The starting design is a 65-residue minibinder that lays its first and third helices against the N-terminal domain of a Lachnospiraceae resolvase.

Target: MENQKHQYTALYERTNHMSGPYELNGILTQKELLTEYAKSHNFSEIKHYSDEGVSGTKFDRPTLNELLREAEAGNISTVIVKDVSRIGREMVAVLHIVAELKKNNVRVITVAEGLDTCSEAWKGVL

Starting design: QDEEDEDEDEEEEFRRILRKIFKIFLDLLDNGAFPDAVDSPEFRKFLKDFDKMWEKYEDRLDLRL

Predicted structure:
Amino acid sequence: MENQKHQYTALYERTNHMSGPYELNGILTQKELLTEYAKSHNFSEIKHYSDEGVSGTKFDRPTLNELLREAEAGNISTVIVKDVSRIGREMVAVLHIVAELKKNNVRVITVAEGLDTCSEAWKGVL
Amino acid sequence: QDEEDEDEDEEEEFRRILRKIFKIFLDLLDNGAFPDAVDSPEFRKFLKDFDKMWEKYEDRLDLRL
């Protein structure tokens, strides 16, 4: 293995509220769902990125920002989230993040909505 | 069990609209129109109207900040 870094699938989780240990189920539930999705769809190399108790606004999502840097570096092939609201709460902001990921050749999947930026159905003949 | 499915119908309609937005978005990306689509008054208004519906949907699901 010379210069070719393996790419992995980034599983991104986020909750917008700070909580005691009992409420980590929000993040843990997302981790379980995304891990099971990845396994059942043959995404074999996964890495979790979590922002617990972090507002879906602006720069205060340090782990999402790390994910975006790794995507720009070419280390990520796919990003999977539970639903679109994990990416952001304003559609324009979400679309900019997804556009940045696509620019870096990163596939984006949202499990709840069934969105997949590499699906031919989204590329618009149908 | 299926006697009252209004919340599920609204959730499904919200997801259907969201999928349509992404389809339009991917077309805009493919033809080089993004982010210039933000300058389109019709698309910008549509997305702002969608955000209002999205905020209402999140309030019903208790997904506030």

On the binder's first helix, Leu18, Ile21, Phe22, Phe25 and Leu26 cover a largely nonpolar surface running from the target's Val84 and Met91 past Leu95 to Trp122. Phe34 reaches in from a loop, and the third helix gathers around target Met91 and Arg89. All structures and binding changes described here are computed, and none has been confirmed by measurement. Each candidate is compared with the baseline, the best design so far.

The first candidate combines D30L and F50Y. Binder Asp30 only grazes target Lys123, while Phe50 rests on Met91. Per the model, the pair probably lowers affinity greatly. No reliable pose emerges to show why, though burying a tyrosine hydroxyl beside methionine could be costly.

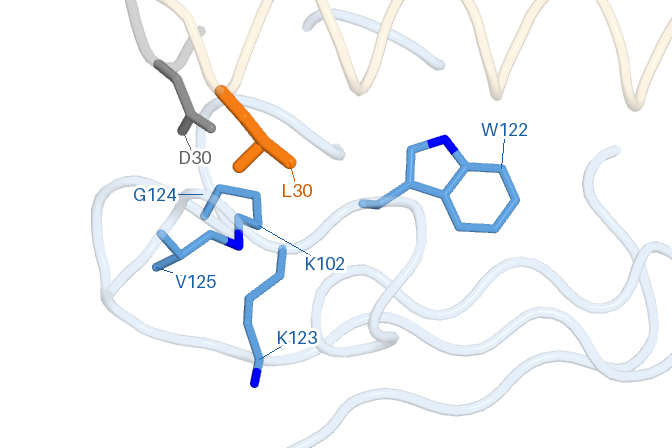
D30L near target Lys102, Trp122 and Lys123, with the old side chain gray, the new one orange and target residues blue. Throughout, dashed lines are the polar contacts of just the one model drawn; the discussion ignores those that don't recur across predictions.

F50A and D51K replace that same ring and an aspartate that hydrogen-bonds to the backbone of target Met91. The change is predicted to hurt binding. Neither new residue holds a lasting contact. Alanine is probably too small to cover Met91, and lysine cannot accept a hydrogen bond as a carboxylate does.

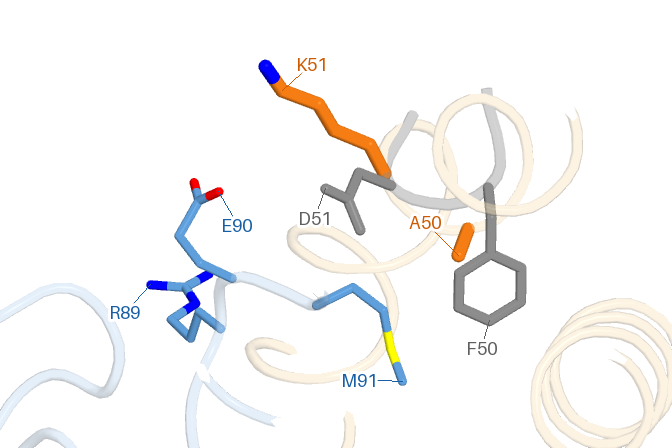
F50A and D51K beside target Arg89, Glu90 and Met91.

L47E and F50I alter Leu47, which lies against target Met91 and Val92, along with its neighbor Phe50. The computed verdict is destabilizing for binding. Ile50 still reaches Met91, but Glu47 touches only Val92. A charge at this oily patch is a plausible liability, although the smaller side chain at 50 may also contribute.

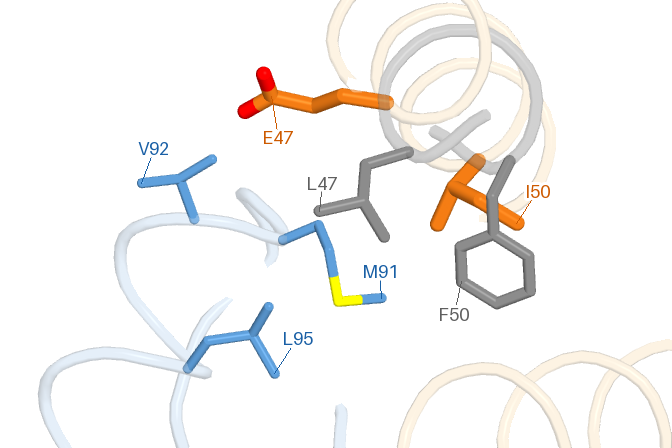
L47E and F50I with target Met91, Val92 and Leu95.

F34I comes with L65I. Binder Phe34 spans target Leu95, His96 and Ala99, whereas the terminal Leu65 has no settled partner. This form is expected to grip the target less tightly. Neither isoleucine engages it, and Phe25 loses target Val98. The short, branched side chain at 34 probably cannot match the ring's reach.

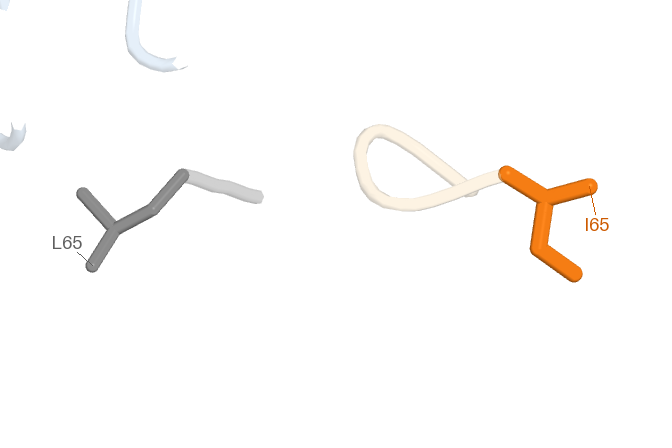
L65I, with the old binder laid onto the new pose and no target residue close enough to draw.

F22Q and E55F change Phe22, nestled among target Val84, Leu95, Val98 and Leu115, and Glu55, which makes no persistent contact. In this binder, the mutations sharply reduce predicted binding. The pose becomes too uncertain to read, but a polar amide would be poorly satisfied among those hydrocarbon side chains.

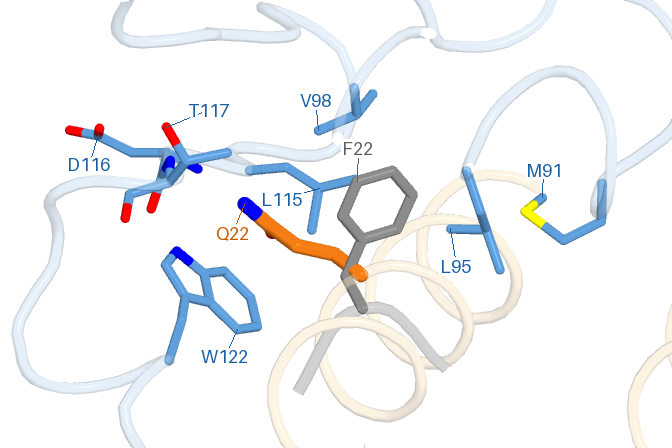
F22Q laid onto the earlier pose, among target Met91, Leu95, Val98 and Leu115.

L26N and F34Q replace Leu26, which touches target Lys102, Thr117 and Trp122, and the loop's Phe34. The candidate behaves as a compromised binder in the model. Asn26 hydrogen-bonds to Lys102 but gives up the leucine's packing, and Gln34 finds no partner. The new bond apparently does not repay the lost nonpolar contact.

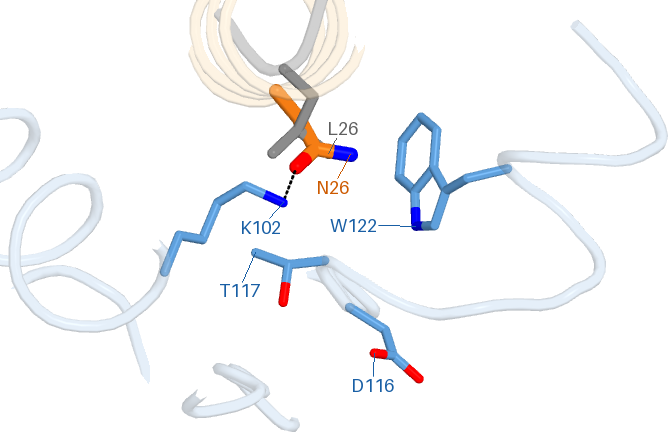
L26N near target Lys102, Thr117 and Trp122.

K23T and D27Y both lie by target Trp122, which Lys23 leans on and Asp27 only brushes. Per the model, they probably boost affinity, and this candidate becomes the baseline. Thr23 keeps the tryptophan contact, while Tyr27 shows no consistent one here. Asp51 gains target Glu90, but Leu18 and Arg19 slip from target Val84 and Leu115. These contacts do not explain the gain.

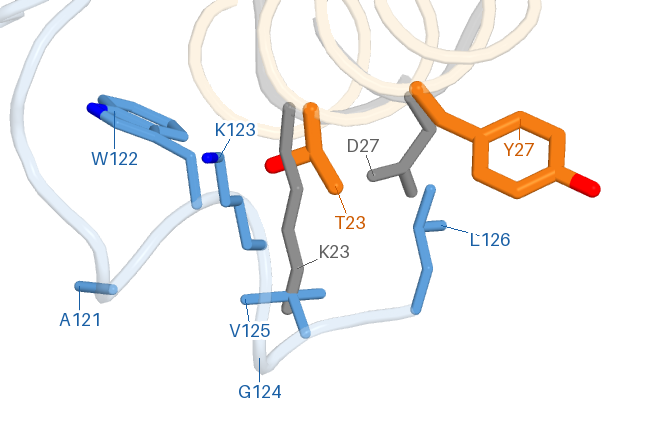
K23T and D27Y beside target Trp122, Val125 and Leu126.

L26F and L65R enlarge the leucine against target Lys102, Thr117 and Trp122 and put a charge on the unengaged tail. The change is predicted to be roughly neutral for binding, so the baseline stays. Phe26 keeps the leucine's partners and adds Leu115, while Arg65 merely skims target Leu24. Position 26 seems to have room for a larger nonpolar group, with no evident benefit.

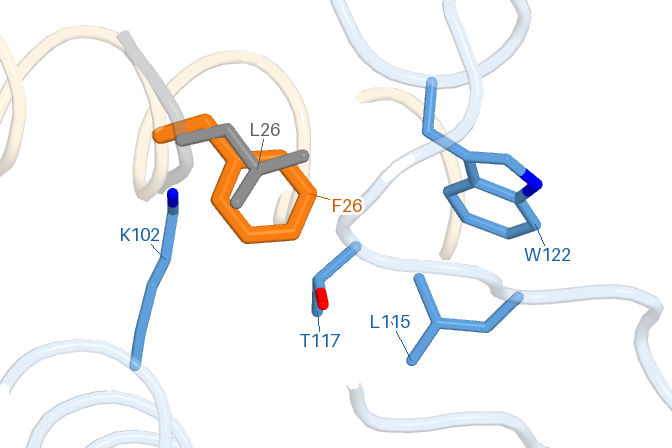
L26F with target Lys102, Leu115, Thr117 and Trp122.

D30S and E58Y remove the carboxylates of Asp30, which has no regular contact in this baseline, and Glu58, which lies along target Arg89. The computed verdict is strongly destabilizing. With no trustworthy pose, the cause is unclear. Both candidates that replace Asp30 fare badly, but each carries another mutation.

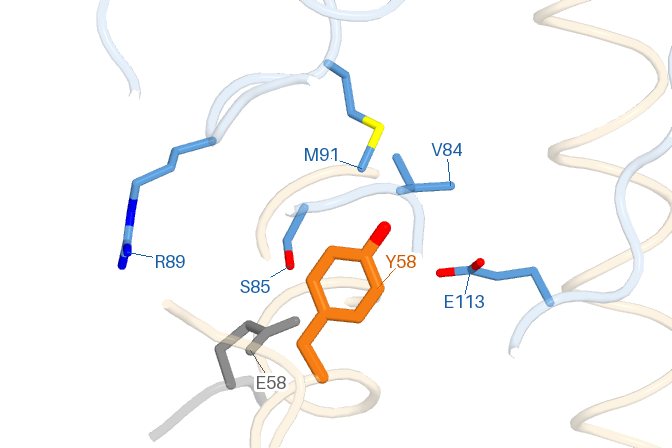
E58Y near target Val84, Ser85 and Arg89.

T23I and D36K alter the threonine on target Trp122 and a second-helix aspartate with no stable target contact. This form is expected to grip far less tightly. Again no dependable pose is found, so the loss cannot be assigned to either the bulkier isoleucine or the reversed charge.

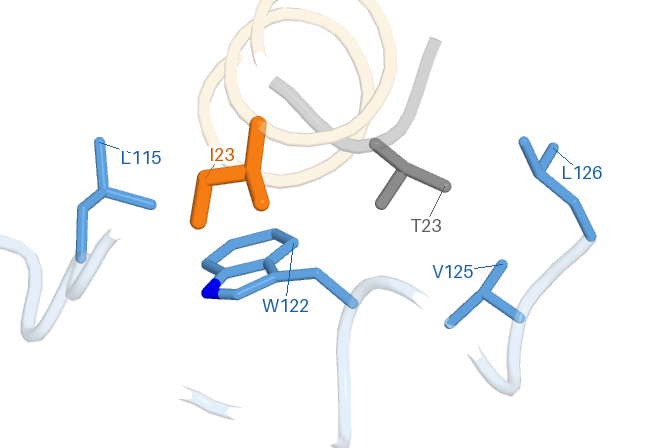
T23I laid onto the earlier pose, near target Leu115, Trp122 and Val125.

F22L and F25L shrink neighboring rings. Both touch target Leu95 and Val98, with Phe22 also on Leu115 and Phe25 on Ala99. In this binder, the pair leaves predicted binding about the same and is not kept. The pose shifts, bringing both leucines onto Met91 and Leu95, and Leu22 onto Val84 and Val94 as well. Arg15 forms a salt bridge with target Glu113. Repacking seems to compensate for the smaller side chains.

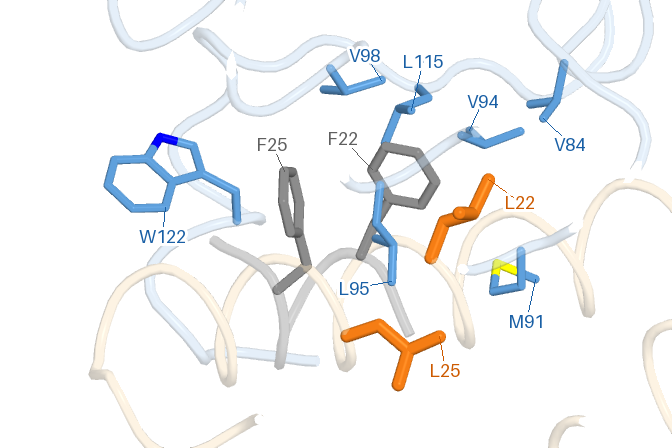
F22L and F25L among target Val84, Met91, Leu95 and Val98.

L29D and E58M change Leu29, which contacts target Ala99 and Lys102, and Glu58, which lies against Arg89. The candidate behaves as an improved binder in the model and becomes the baseline, retaining K23T and D27Y. Asp29 forms a salt bridge with Lys102, and Met58 packs against Ser85 and Arg89. Binder Asp59 and Asp62 pair with that arginine, which may leave position 58 free to supply nonpolar contact. Either mutation could account for the gain.

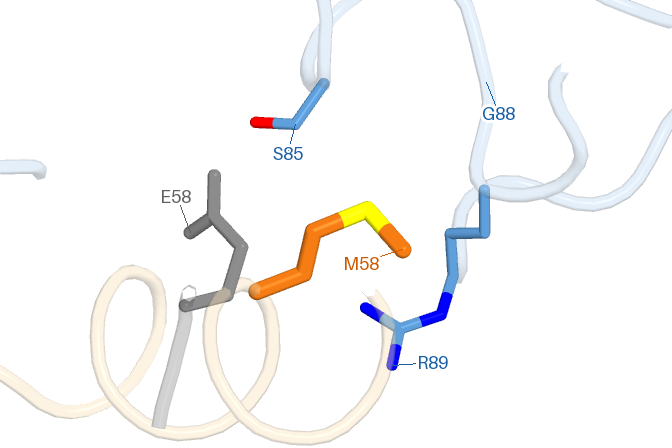
E58M beside target Ser85, Gly88 and Arg89.

Y27Q and D51K come next. In the new baseline, Tyr27 rests on target Trp122 and Leu126, and Asp51 touches Glu90 while bonding to the Met91 backbone. Per the model, the pair probably lowers affinity greatly. Gln27 hydrogen-bonds to the Trp122 backbone, but Lys51 again makes no lasting contact, and Phe25 leaves target Val98 and Ala99. Losing both the ring's packing and the aspartate's bond probably outweighs the new interaction.

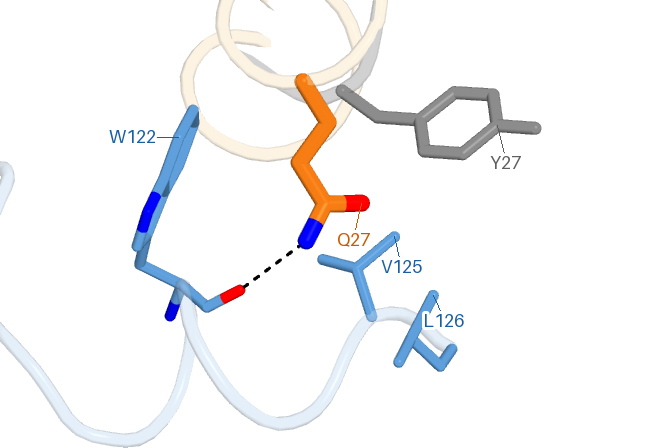
Y27Q near target Trp122, Val125 and Leu126, with the old binder laid onto the new pose.

L47M and M58D replace the leucine on target Met91 and Val92 and the methionine on Ser85 and Arg89. The change is predicted to hurt binding. Met47 keeps the same partners. Asp58 forms a salt bridge with Arg89, but binder Asp59 loses its own, and the Ser85 contact disappears. The new ion pair may simply displace an existing one at the expense of packing.

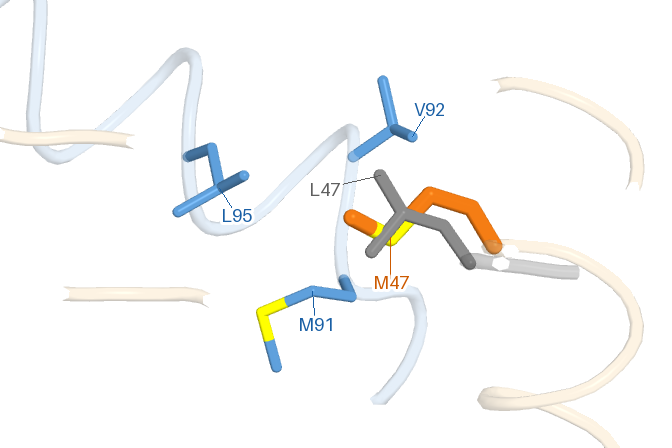
L47M with target Met91, Val92 and Leu95.

D29T and F34Y alter the aspartate paired with target Lys102 and the ring over Leu95, His96 and Ala99. The computed verdict is strongly destabilizing. Thr29 loses the lysine, and Tyr34 moves to Ala99 and Lys103, while binder Val38 and Asp39 take over at His96. The lost salt bridge and displaced ring are both plausible causes.

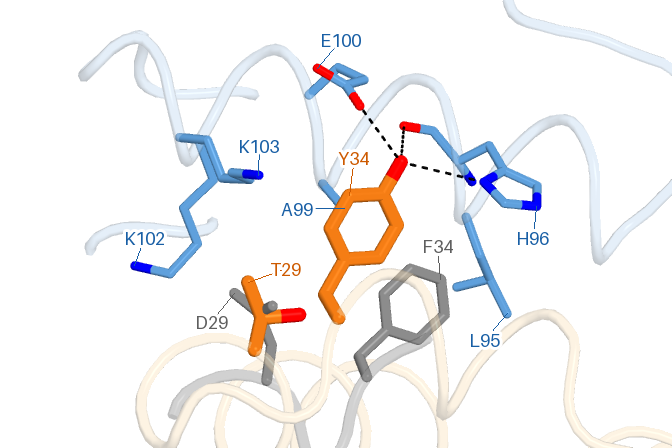
D29T and F34Y near target His96, Ala99, Lys102 and Lys103.

I21T and D51N change Ile21, which touches target Met91 and Leu95, and Asp51, the partner of the Met91 backbone. This form is expected to grip much less tightly. Asn51 preserves the hydrogen bond, but Thr21 falls out of contact and binder Asp62 loses its salt bridge to Arg89. That bond alone is evidently not enough, and the isoleucine's bulk or the aspartate's charge may matter too.

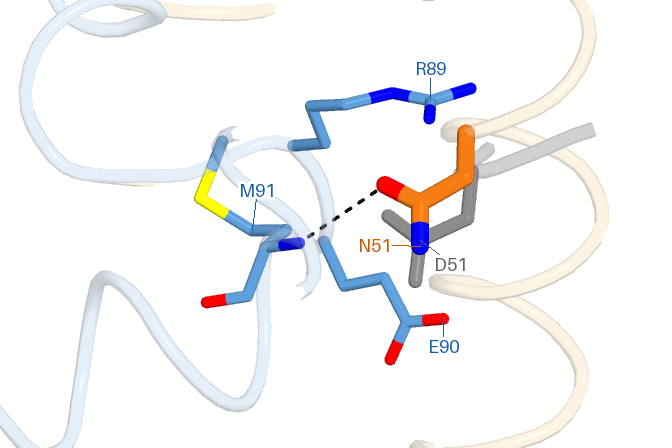
D51N beside target Arg89, Glu90 and Met91.

F22W and L65P replace the ring among target Val84, Leu95, Val98 and Leu115 and the terminal leucine, now touching target Glu23. In this binder, they make little difference to predicted binding, and the baseline stands. Trp22 trades Val84 and Leu95 for Asp116 and Thr117, hydrogen-bonding to the Asp116 backbone. Pro65 only brushes the loop around target Glu23. Gains and losses appear to balance.

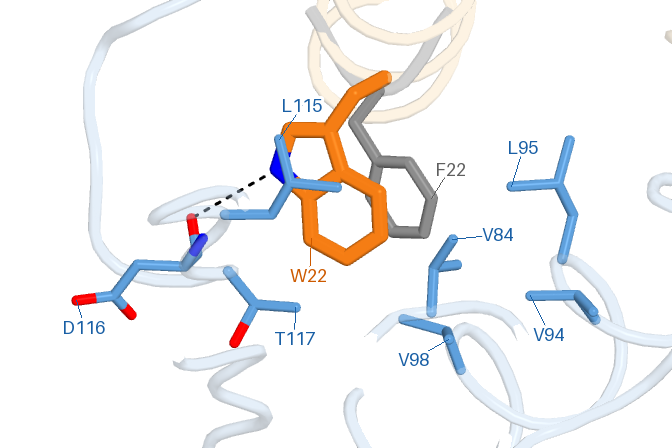
F22W with target Val98, Leu115, Asp116 and Thr117.

F34G and E55V remove the side chain covering target Leu95, His96 and Ala99 and replace a glutamate that just reaches Arg89. The candidate behaves as a severely compromised binder in the model. Neither new residue holds a contact. Binder Val38 moves onto Leu95 and His96, but Phe50 loses Met91. Glycine probably both uncovers the patch and loosens the loop.

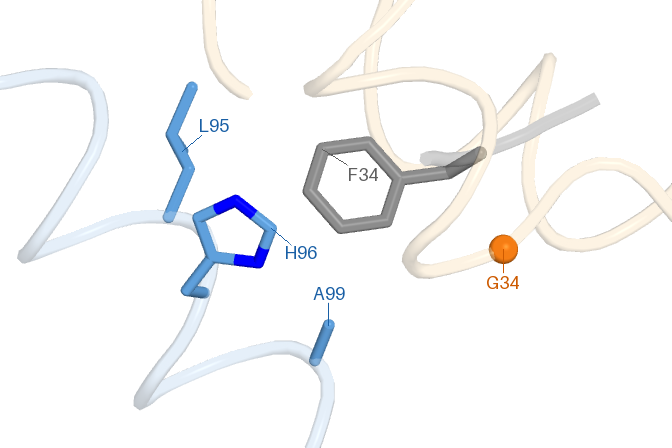
F34G opposite target Leu95, His96 and Ala99.

F22I and L47M revisit the ring beside target Val84, Leu95, Val98 and Leu115 and the leucine on Met91 and Val92. Per the model, they probably lower affinity greatly. Met47 keeps its partners, while Ile22 exchanges Val98 for Met91, and Phe25 loses Val98 and Lys102. Since leucine was tolerated at 22 alongside F25L, isoleucine's branching near the backbone may matter more than its size. However, L47M has also appeared in another weakened candidate and may share the blame.

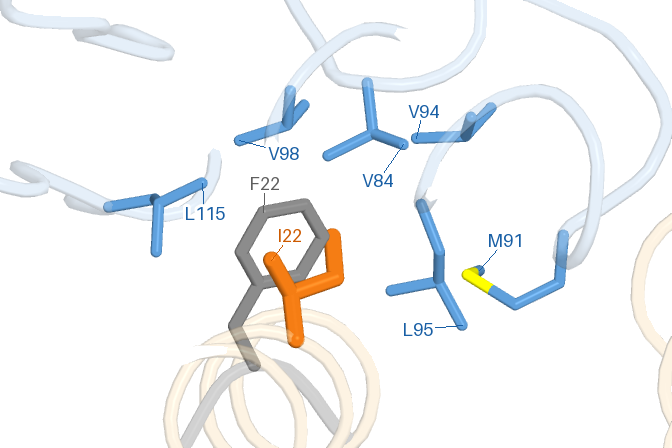
F22I among target Val84, Met91, Leu95, Val98 and Leu115.

The best design overall is the baseline carrying K23T, D27Y, L29D and E58M. It has a confidently modelled interface and is predicted to bind far better than the starting design.

Final design: QDEEDEDEDEEEEFRRILRKIFTIFLYLDDNGAFPDAVDSPEFRKFLKDFDKMWEKYMDRLDLRL

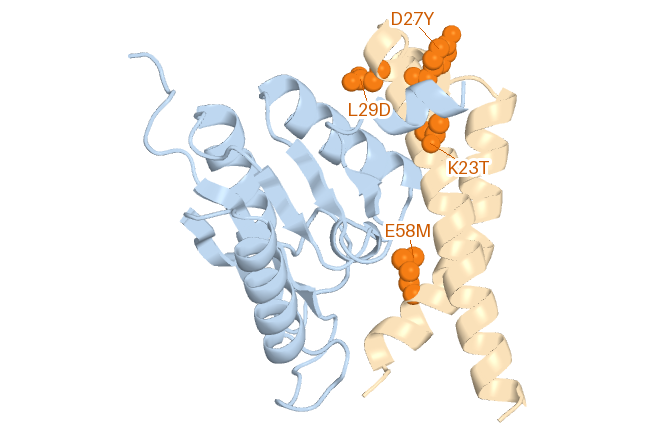
The final complex, with the target pale blue, the binder pale orange and side chains that differ from the start as orange spheres.

For this target, the predictions favor continuous nonpolar cover over Val84, Met91, Leu95, Val98 and Leu115, supplied by binder Leu18, Ile21, Phe22, Phe25, Leu47, Phe50 and Trp54, the first and last of which were never varied. Position 22 accommodates phenylalanine, tryptophan or, together with Leu25, leucine. Position 26 takes leucine or phenylalanine. Position 34 favors phenylalanine against target Leu95, His96 and Ala99, since every candidate that replaces it is predicted to bind less well, even with tyrosine.

Around this core, the predictions favor Asp51 at the target's Met91 backbone, Asp29 opposite Lys102, and Thr23 and Tyr27 beside Trp122. At target Arg89 they favor Met58 for packing, with Asp59 and Asp62 supplying the charge. They disfavor small or polar replacements in the core, lysine at 51, and trading packing for an isolated hydrogen bond or a redundant salt bridge. Because every candidate carries two mutations, these preferences are inferred from pairs, and they are firmest where several candidates agree.